# Tuning a nanobody against a bacterial methyltransferase

The target is a bacterial SAM-dependent methyltransferase, or possibly one domain of it. The binding site spans strands, neighbouring loops and the end of a helix, mixing hydrophobic side chains with charged and polar groups.

Target sequence: MQDTNAWYRENANQFIASTYALNMEALYAQFLPLLPVGGLILDYGCGSGRDSLAFAKAGYEVLAIDPCPEFIAYLENQADQNQIKNLEVRLGSLEEVSEKERFDGVWACASLLHLPKHALTQTLIGLAQHLIKGGVLYASFKKGTFEGGRNGRYFTDMEPGKLENLIHTIQDFELKKIWLTEDIRPERVESWVNLLAIKQST

Starting binder, a nanobody of 118 residues: EVQLQESGGGLVQAGGSLRLSCAASGSLSRYFRAGWYRQAPGKQREVVAVIFGDIITNYVDSVKGRFTISRDNAKNTVYLQMNSLKPEDTAVYYCNVRRRFGSGGEEWGKGTLVTVSS

Predicted starting complex, target first:
């Protein structure tokens, strides 16, 4: 397996610059209205913290977690500089989230796609356990059929039908929506598979 | 830990204003989140407004531009300024404070009735 964490540590500054250039407003509009006012959000695999800062500024309480120390340091500094008090930043993965911590929403934007399919399934089950009943999961994947190493990182690309089948195997989730988006950059167009799922009440 | 007591409710005509106060029995400095909730007859309690620290706020859509949450830690008090009141705002209003993530500690007031007549 590619050492994806090492890649992000070596490329953190470049990655931060590129992600802050993206317009996420349309995706936020699919997710945030499903949450209660001032709800609790887990930003799982927060990367540069672009989304965490946006959610905190919009008046949600945010826990941001990422295994890359360089991202965590960057986000902590950004939160301090902006006097953001409703954002907590943690180094690590789901093991660093207490079993008592429950969220109204989980935001896993382009963060689960580095997991092989078995680990992806286990992580989705774990994330469901941290959602309240009726809580919302957002996740995104690169569109495609490939799983393996590319360009120094491990990827599990996804197709809408495969993602639908995967979510249906997890009893805790009810599928709400799967849709495609395109990320248009000067040098390329990337297609993304977006997922909204709801933590079942029963 | 702290006890919360709301005041400022009552009967008001549509289009009127009320200011709710929530007085704490002790320091609110360790409660980073404060909020106002309401419960209309036959409905579930819903969040109306929240404030994190002294600056960052969020509101339910139906009250945006009409209601303003604030807090004064020196007075251990949380406020809700309610302007342009509508009959749909009729409810029992509850004050809530909570410590940050993972710290536990959530406290509720006893509520104050707001009735908006048409």
């Amino acid at each position: 397996m590619q050492d994806t964490n090492a890649w992000y540590r070596e490329n953190a500054n470049q990655f931060i610059a590129s992600t802050y250039a993206l317009n996420m407003e349309a995706l936020y509009a699919q997710f945030l209205p499903l949450l209660p006012v001032g709800g609790l959000i887990l930003d799982y695999g927060c990367g540069s913290g672009r989304d965490s800062l946006a959610f905190a500024k919009a008046g949600y309480e945010v826990l941001a977690i990422d295994p890359c120390p360089e991202f965590i340091a960057y986000l902590e500094n950004q939160a301090d500089q902006n006097q953001i008090k409703n954002l907590e930043v943690r180094l690590g993965s789901l093991e660093e989230v207490s079993e008592k911590e429950r969220f109204d929403g989980v935001w896993a934007c382009a963060s689960l796609l580095h997991l092989p399919k078995h680990a992806l399934t286990q992580t989705l089950i774990g994330l469901a356990q941290h959602l309240i009943k009726g809580g919302v999961l957002y996740a995104s994947f690169k569109k495609g059929t490939f799983e393996g190493g590319r360009n120094g990182r491990y990827f599990t690309d996804m197709e809408p039908g495969k993602l639908e089948n995967l979510i249906h195997t997890i009893q805790d989730f009810e599928l709400k929506k799967i849709w495609l988006t395109e990320d248009i950059r000067p040098e390329r167009v990337e297609s993304w598979v977006n997922l909204l799922a709801i933590k079942q009440s029963t | 830990e702290v006890q919360l007591q709301e005041s400022g409710g009552g009967l008001v005509q549509a289009g009127g204003s009320l200011r709710l106060s929530c007085a704490a029995s002790g320091s609110l400095s360790r409660y980073f989140r404060a909020g106002w909730y309401r419960q209309a007859p036959g409905k579930q309690r819903e969040v109306v407004a929240v404030i994190f620290g002294d600056i960052i706020t969020n509101y339910v859509d139906s009250v945006k531009g009409r209601f303003t949450i604030s807090r004064d830690n020196a007075k251990n008090t949380v406020y809700l300024q309610m302007n342009s009141l509508k009959p749909e705002d009729t409810a029992v209003y509850y004050c809530n404070v909570r410590r940050r993530f993972g710290s536990g500690g959530e406290e509720w007031g006893k509520g104050t009735l707001v009735t908006v007549s048409s």

Residues are numbered sequentially along each chain, not by an antibody scheme. All structures and effects on binding described here are computed rather than measured.

At the start, binder F52 in CDR2 lies against target G38, G59, Y60, E61 and N86. Binder N58 rests on target V37 and G59 and hydrogen-bonds to the target backbone at A58 and G59. Binder V47 and I56 touch target V37 and N86, respectively. In CDR3, binder R98 forms a salt bridge with target E61, while binder F101 covers target L40, E61, V62 and L63.

Each trial mutates the parent sequence, meaning the best binder so far, and is judged against it.

## Trial 1

Is the F52H/R98Y variant likely to gain or lose affinity for the target?

Result: It is predicted to lose a great deal of affinity, and the parent sequence stays.

The variant cannot be placed reliably on the target, so its contacts are unknown. Histidine offers a smaller, more polar ring where binder F52 lay across the target loops, and tyrosine lacks the charge that paired binder R98 with target E61. Either mutation, or both, could be responsible.

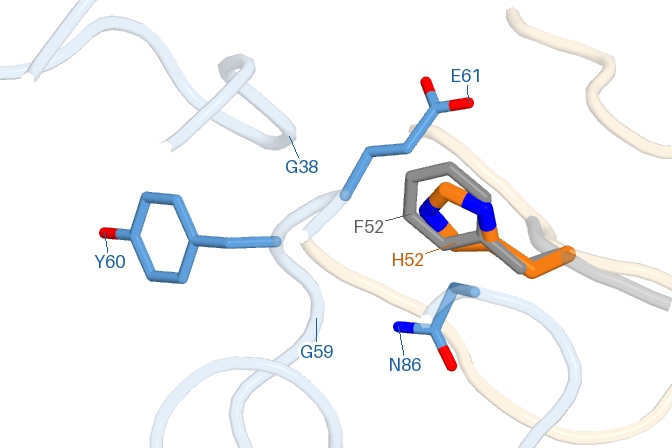
F52H, overlaid on the parent pose near target G38, G59, Y60, E61 and N86, with the old side chain gray, the new one orange and target residues blue. In every panel, a dashed line is a polar contact in that particular model; the description keeps to bonds found in a majority of the models.

## Trial 2

Does R100G/F101V improve complementarity at the interface?

Result: Yes, predicted binding improves, and both mutations enter the parent sequence.

Binder position 100 only grazes target E61, before and after. Binder V101 leaves the patch that phenylalanine covered and meets target N86 and E88. Binder R33 gains a salt bridge to target E61 and a hydrogen bond to the target G38 backbone, while the backbone of binder G102 also bonds to E61. Binder F52 and I56 lose touch with target Y60 and N86, respectively. A less bulky, more flexible CDR3 may let these polar contacts form, though neither mutation can be credited alone.

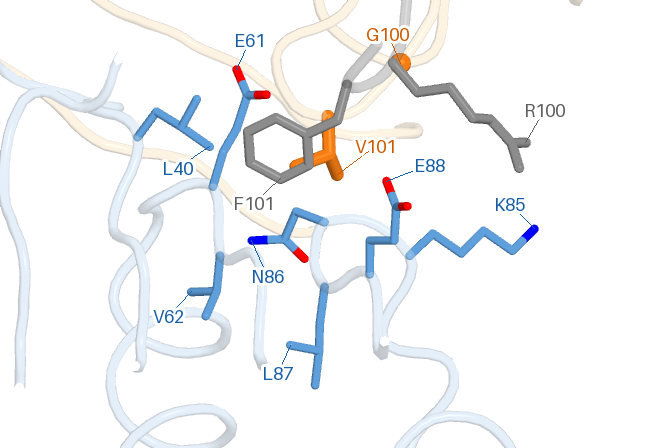
R100G/F101V beside target L40, E61, V62, N86 and E88.

## Trial 3

Would you expect the R33F/F52V variant to bind more tightly or more loosely than the parent sequence?

Result: Far more loosely, according to the prediction, so neither mutation is kept.

No dependable arrangement of the complex emerges. Phenylalanine cannot reproduce the bonds from binder R33 to target E61 and G38, and valine has less reach than binder F52 across target G59, E61 and N86. Both changes plausibly hurt.

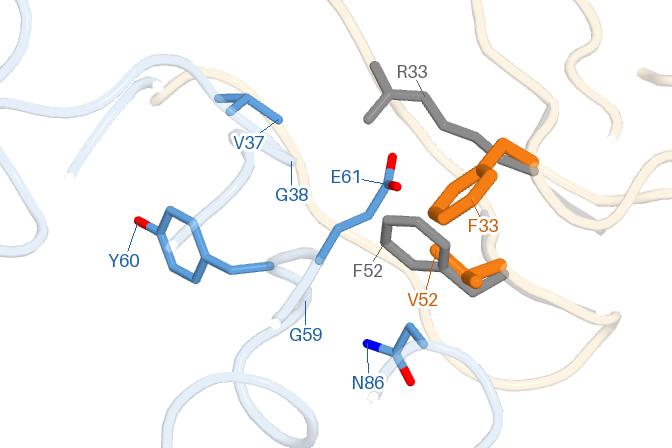
R33F/F52V, overlaid on the parent pose near target G38, G59, E61 and N86.

## Trial 4

What is your best estimate: does F32I/F52N strengthen, weaken or preserve binding?

Result: It greatly weakens computed binding, and the parent sequence stands.

In the parent, binder F32 leans on target K85 and N86, and binder F52 also touches N86. With both rings removed, the model finds no convincing placement. Lost packing is a reasonable guess, but the share due to each mutation is unknown.

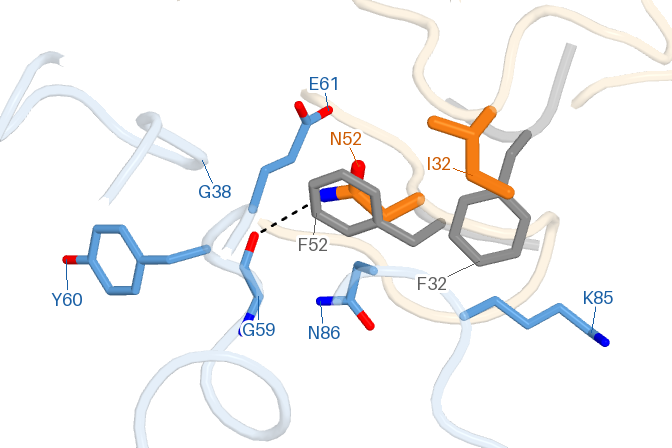
F32I/F52N with target G59, E61, K85 and N86.

## Trial 5

Is affinity likely to rise or fall with R98K/G102L?

Result: Predicted affinity rises, and both mutations are carried forward.

Binder K98 keeps the salt bridge that arginine made with target E61. Binder position 102 trades its backbone hydrogen bond to E61 for leucine packing against target L40, L63 and E101. Burying leucine against other leucines is generally favorable and may explain the gain, although the lysine could contribute too.

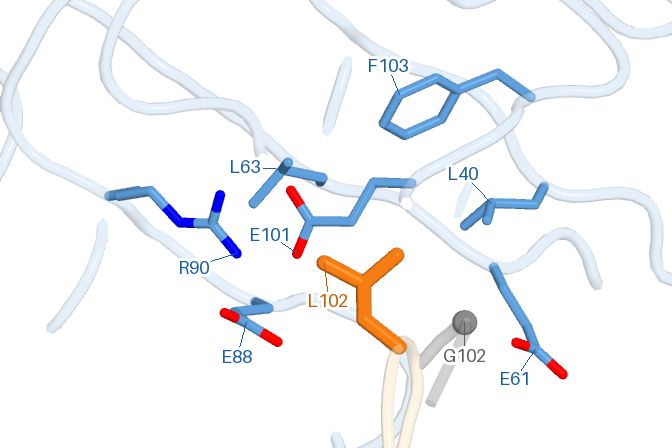
G102L among target L40, E61, L63 and E101.

## Trial 6

Does F52Y/L102M give a better fit to the target?

Result: No, modelled binding becomes much worse, and the pair is dropped.

Tyrosine adds a hydroxyl to the ring lying on target G59, E61 and N86. Methionine puts a more flexible, unbranched chain where leucine met target L40, L63 and E101. Both changes look conservative, yet the variant has no trustworthy pose, so contacts cannot show which matters.

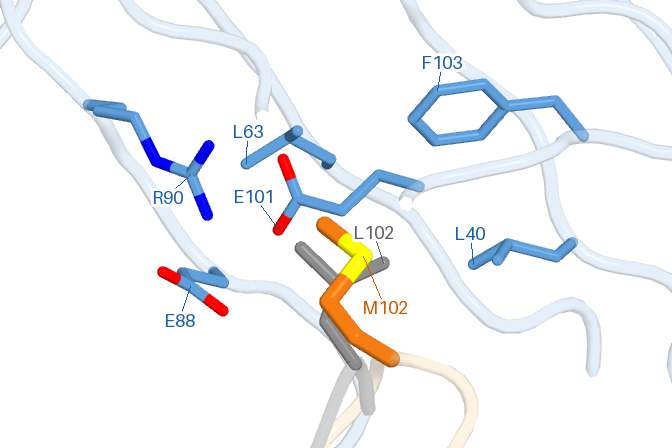
L102M near target L40, L63 and E101.

## Trial 7

Should the V101N variant be expected to hold the target more tightly or more loosely?

Result: Much more loosely in the model, so valine stays.

Binder V101 rests against target N86, whereas asparagine only brushes target E88. Binder L102 gains contact with target E88 and loses target E101, and binder V60 picks up target V37. The polar amide probably packs less well here than valine does, and the effect appears to spread to its neighbour.

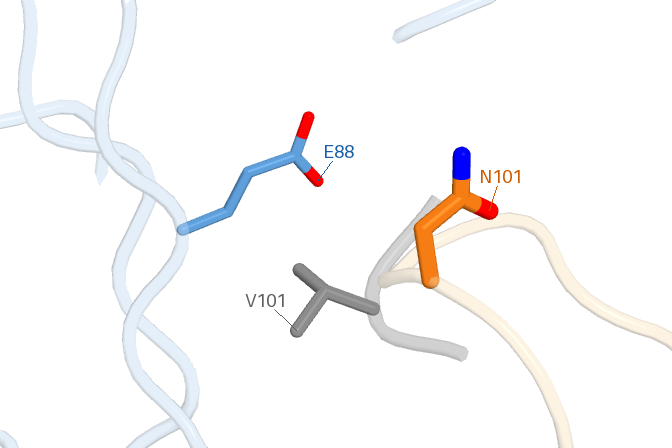
V101N near target E88, with the parent binder overlaid on the new pose.

## Trial 8

By your estimate, does F52S strengthen, weaken or preserve binding?

Result: It sharply weakens predicted binding and is discarded.

Serine is small and polar, with little surface to replace the ring spread over target G59, E61 and N86, and the binder's placement becomes uncertain. Because this mutation comes alone, it suggests that binder F52 is an anchor of the interface.

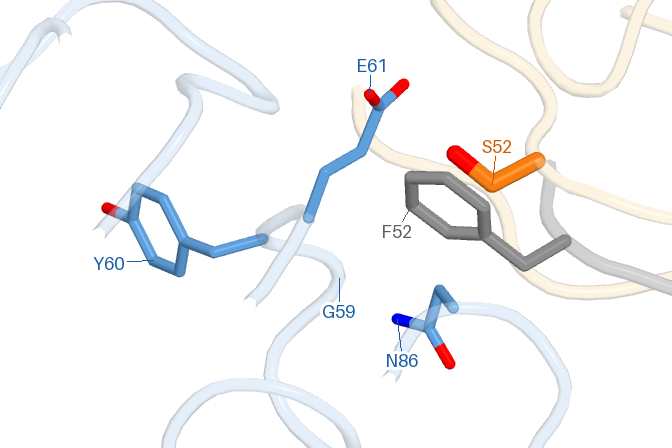
F52S with target G59, Y60, E61 and N86.

## Trial 9

Is the N58V/V101H variant likely to gain or lose affinity?

Result: A large loss is predicted, and the parent sequence is unchanged.

No reliable complex is obtained. In the parent, binder N58 touches target V37 and G59 and hydrogen-bonds to the G59 backbone, a bond that a valine side chain cannot make. Histidine brings a larger, polar ring where binder V101 met target N86. The two effects cannot be separated.

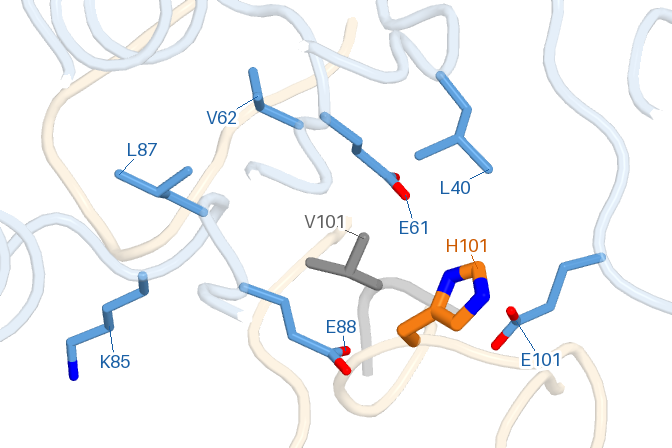
V101H, overlaid on the parent pose near target E61, K85, L87 and E88.

## Trial 10

Does F52Y alone improve complementarity with the target?

Result: No, computed binding worsens greatly, and phenylalanine remains.

An added hydroxyl is enough to leave the pose unresolved. The space against target G59, E61 and N86 may be too tight for it, or may bury it without a hydrogen-bond partner. F52Y could therefore account for the loss in trial 6, leaving the effect of L102M unknown.

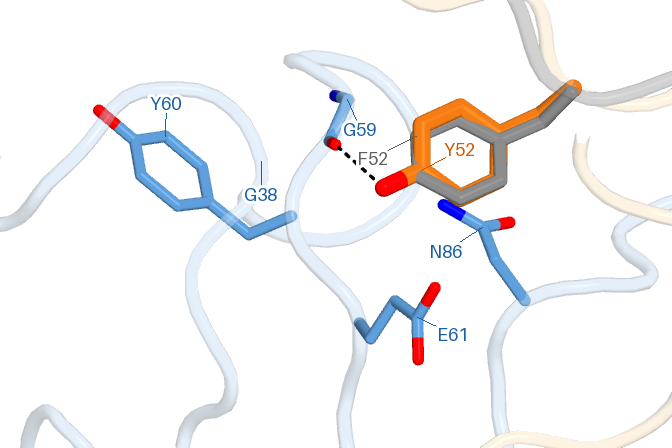
F52Y beside target G38, G59, Y60, E61 and N86.

## Trial 11

Would you expect the F32N variant to bind more tightly or more loosely than the parent sequence?

Result: More tightly, by prediction, and F32N joins the parent sequence.

Binder F32 touches target E61, K85 and N86 at this stage, while asparagine touches only K85. The contacts alone do not explain the gain. Perhaps a small amide suits these charged and polar neighbours better than a bulky hydrophobic ring.

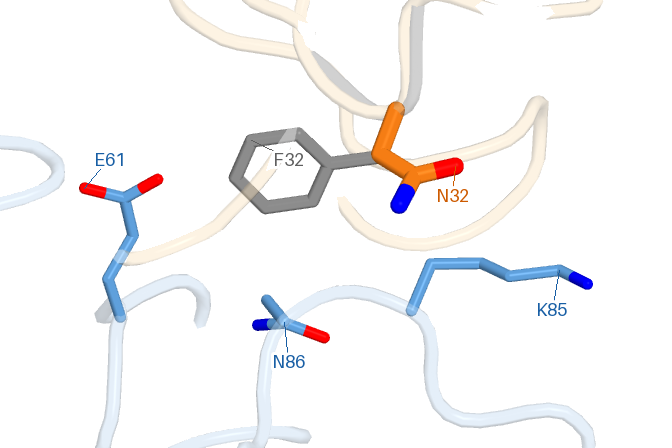
F32N with target E61, K85 and N86.

## Trial 12

What is your estimate for A34V/G104T: stronger, weaker or preserved binding?

Result: Predicted binding is roughly preserved, and the mutations are not adopted.

Neither binder position makes lasting contact with the target, before or after. The added bulk seems to be accommodated without helping the interface.

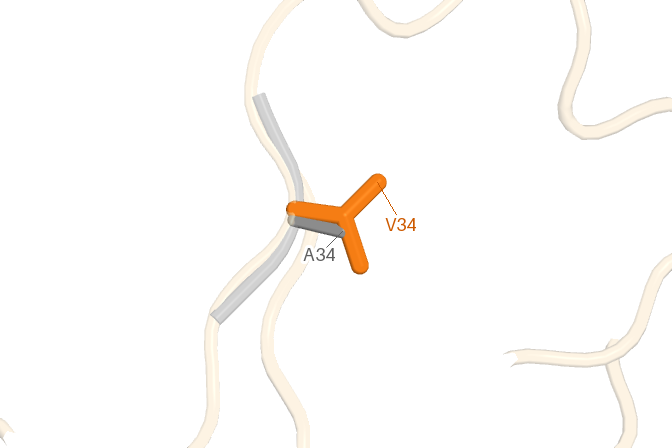
A34V, with no target residue close enough to draw.

## Trial 13

Is E106Q likely to raise or lower affinity?

Result: Probably neither; modelled affinity holds, and the parent sequence is retained.

Removing a negative charge might seem useful near a site containing target E61, E88 and E101. However, neither glutamate nor glutamine at binder position 106 steadily engages the target, which probably explains why the charge matters little.

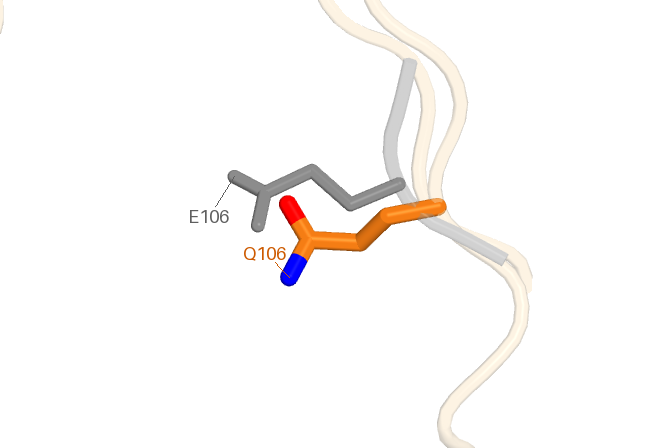
E106Q, with no target residue near enough to show.

## Trial 14

Does K98R/L102K improve the match between the two surfaces?

Result: No, predicted binding worsens, and both mutations are set aside.

Binder position 98 keeps its salt bridge to target E61. Binder K102 meets target E88, giving up leucine's contacts with target L40, L63 and E101, and binder V101 loses target L87. The likelier cause is that charged lysine suits the hydrophobic patch poorly, though K98R is not tested separately.

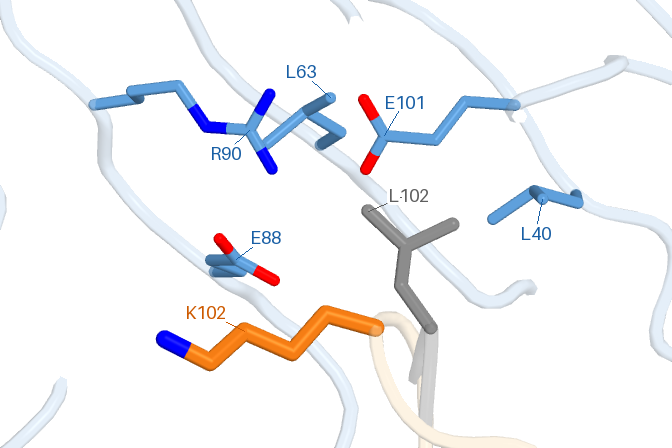
L102K among target L40, L63, E88, R90 and E101.

## Trial 15

Should the I55S variant be expected to bind more tightly or more loosely?

Result: Neither; it is predicted to bind about as well, and isoleucine stays.

Binder I55 merely skims target Q83, and serine makes no persistent contact. A hydrophobic side chain so lightly engaged apparently contributes little.

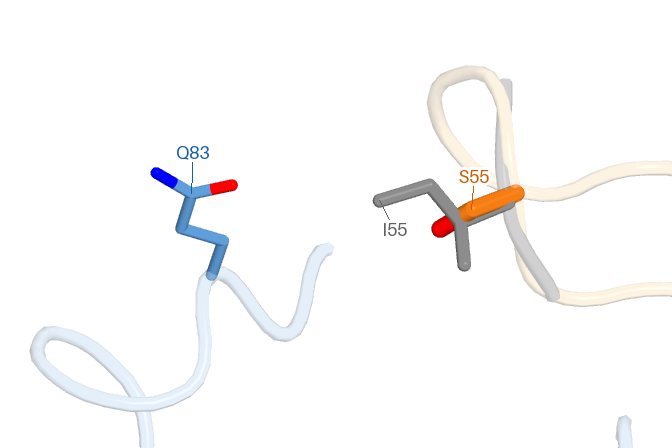
I55S near target Q83.

## Trial 16

Would you estimate that N58L/L102Y strengthens, weakens or preserves binding?

Result: It severely weakens modelled binding, so the parent sequence stands.

The variant lacks a credible docked position. A leucine side chain cannot replace the hydrogen bonds from binder N58 to the target backbone at A58 and G59. Tyrosine may also be too bulky where binder L102 meets target L40, L63 and E101. As in trial 9, a second mutation prevents assigning the loss to position 58.

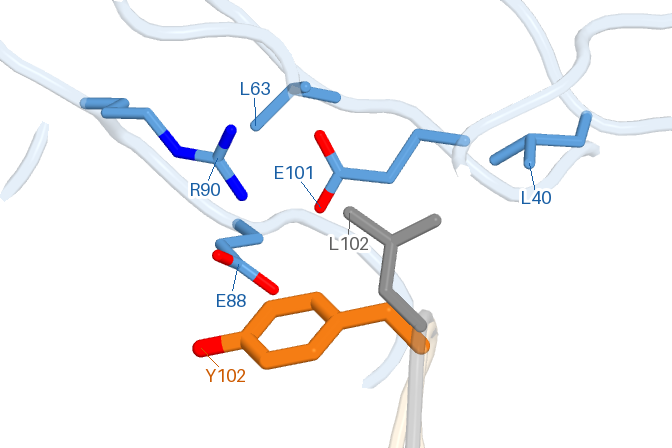
L102Y, overlaid on the parent pose near target L40, L63 and E101.

## Trial 17

Is the F52R variant likely to gain or lose affinity?

Result: It is predicted to lose heavily and is not kept.

Arginine could in principle pair with target E61, but no well-defined complex supports this. Binder R33 and K98 already serve that carboxylate, so another positive charge probably cannot repay the loss of a nonpolar ring against target G59, E61 and N86.

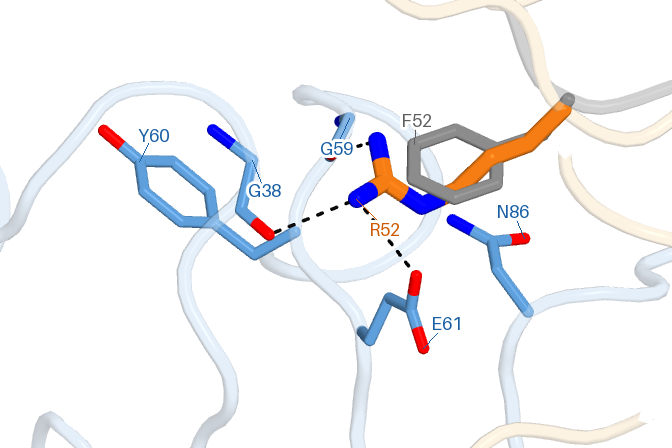
F52R with target G38, G59, Y60, E61 and N86.

## What this target wants from a binder

The best design is the one from trial 11. It carries F32N/R98K/R100G/F101V/G102L and is predicted to bind far better than the start, with a confidently modelled interface.

Final sequence: EVQLQESGGGLVQAGGSLRLSCAASGSLSRYNRAGWYRQAPGKQREVVAVIFGDIITNYVDSVKGRFTISRDNAKNTVYLQMNSLKPEDTAVYYCNVKRGVLSGGEEWGKGTLVTVSS

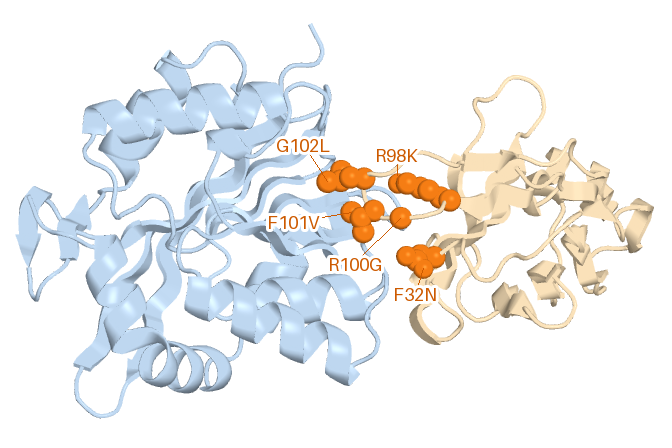
The whole final complex, with the target pale blue, the binder pale orange and side chains that differ from the start as orange spheres.

The predictions favor phenylalanine at binder position 52, against target G59, E61 and N86. They also favor positive partners for target E61, here binder R33 and K98, with R33 also bonding to the target G38 backbone. Binder N58 supplies hydrogen bonds to the target backbone at A58 and G59, while binder V47 and I56 rest on target V37 and K57, respectively.

In CDR3, the favored combination is a flexible G100, a compact, nonpolar V101 against target E61, N86 and L87, and L102 on the patch formed by target L40, L63 and E101. At binder position 32, beside target K85, asparagine is preferred to phenylalanine. Evidence for binder positions 33, 58, 98, 100 and 102 is less direct, since they change only in paired mutations.

The predictions argue against replacing binder F52, even with tyrosine, and against asparagine at position 101. More tentatively, they disfavor hydrophobic residues at binder positions 33 and 58, loss of the charge at 98, and lysine or tyrosine at 102. The mutations tried at binder positions 34, 55, 104 and 106 make little difference to computed binding.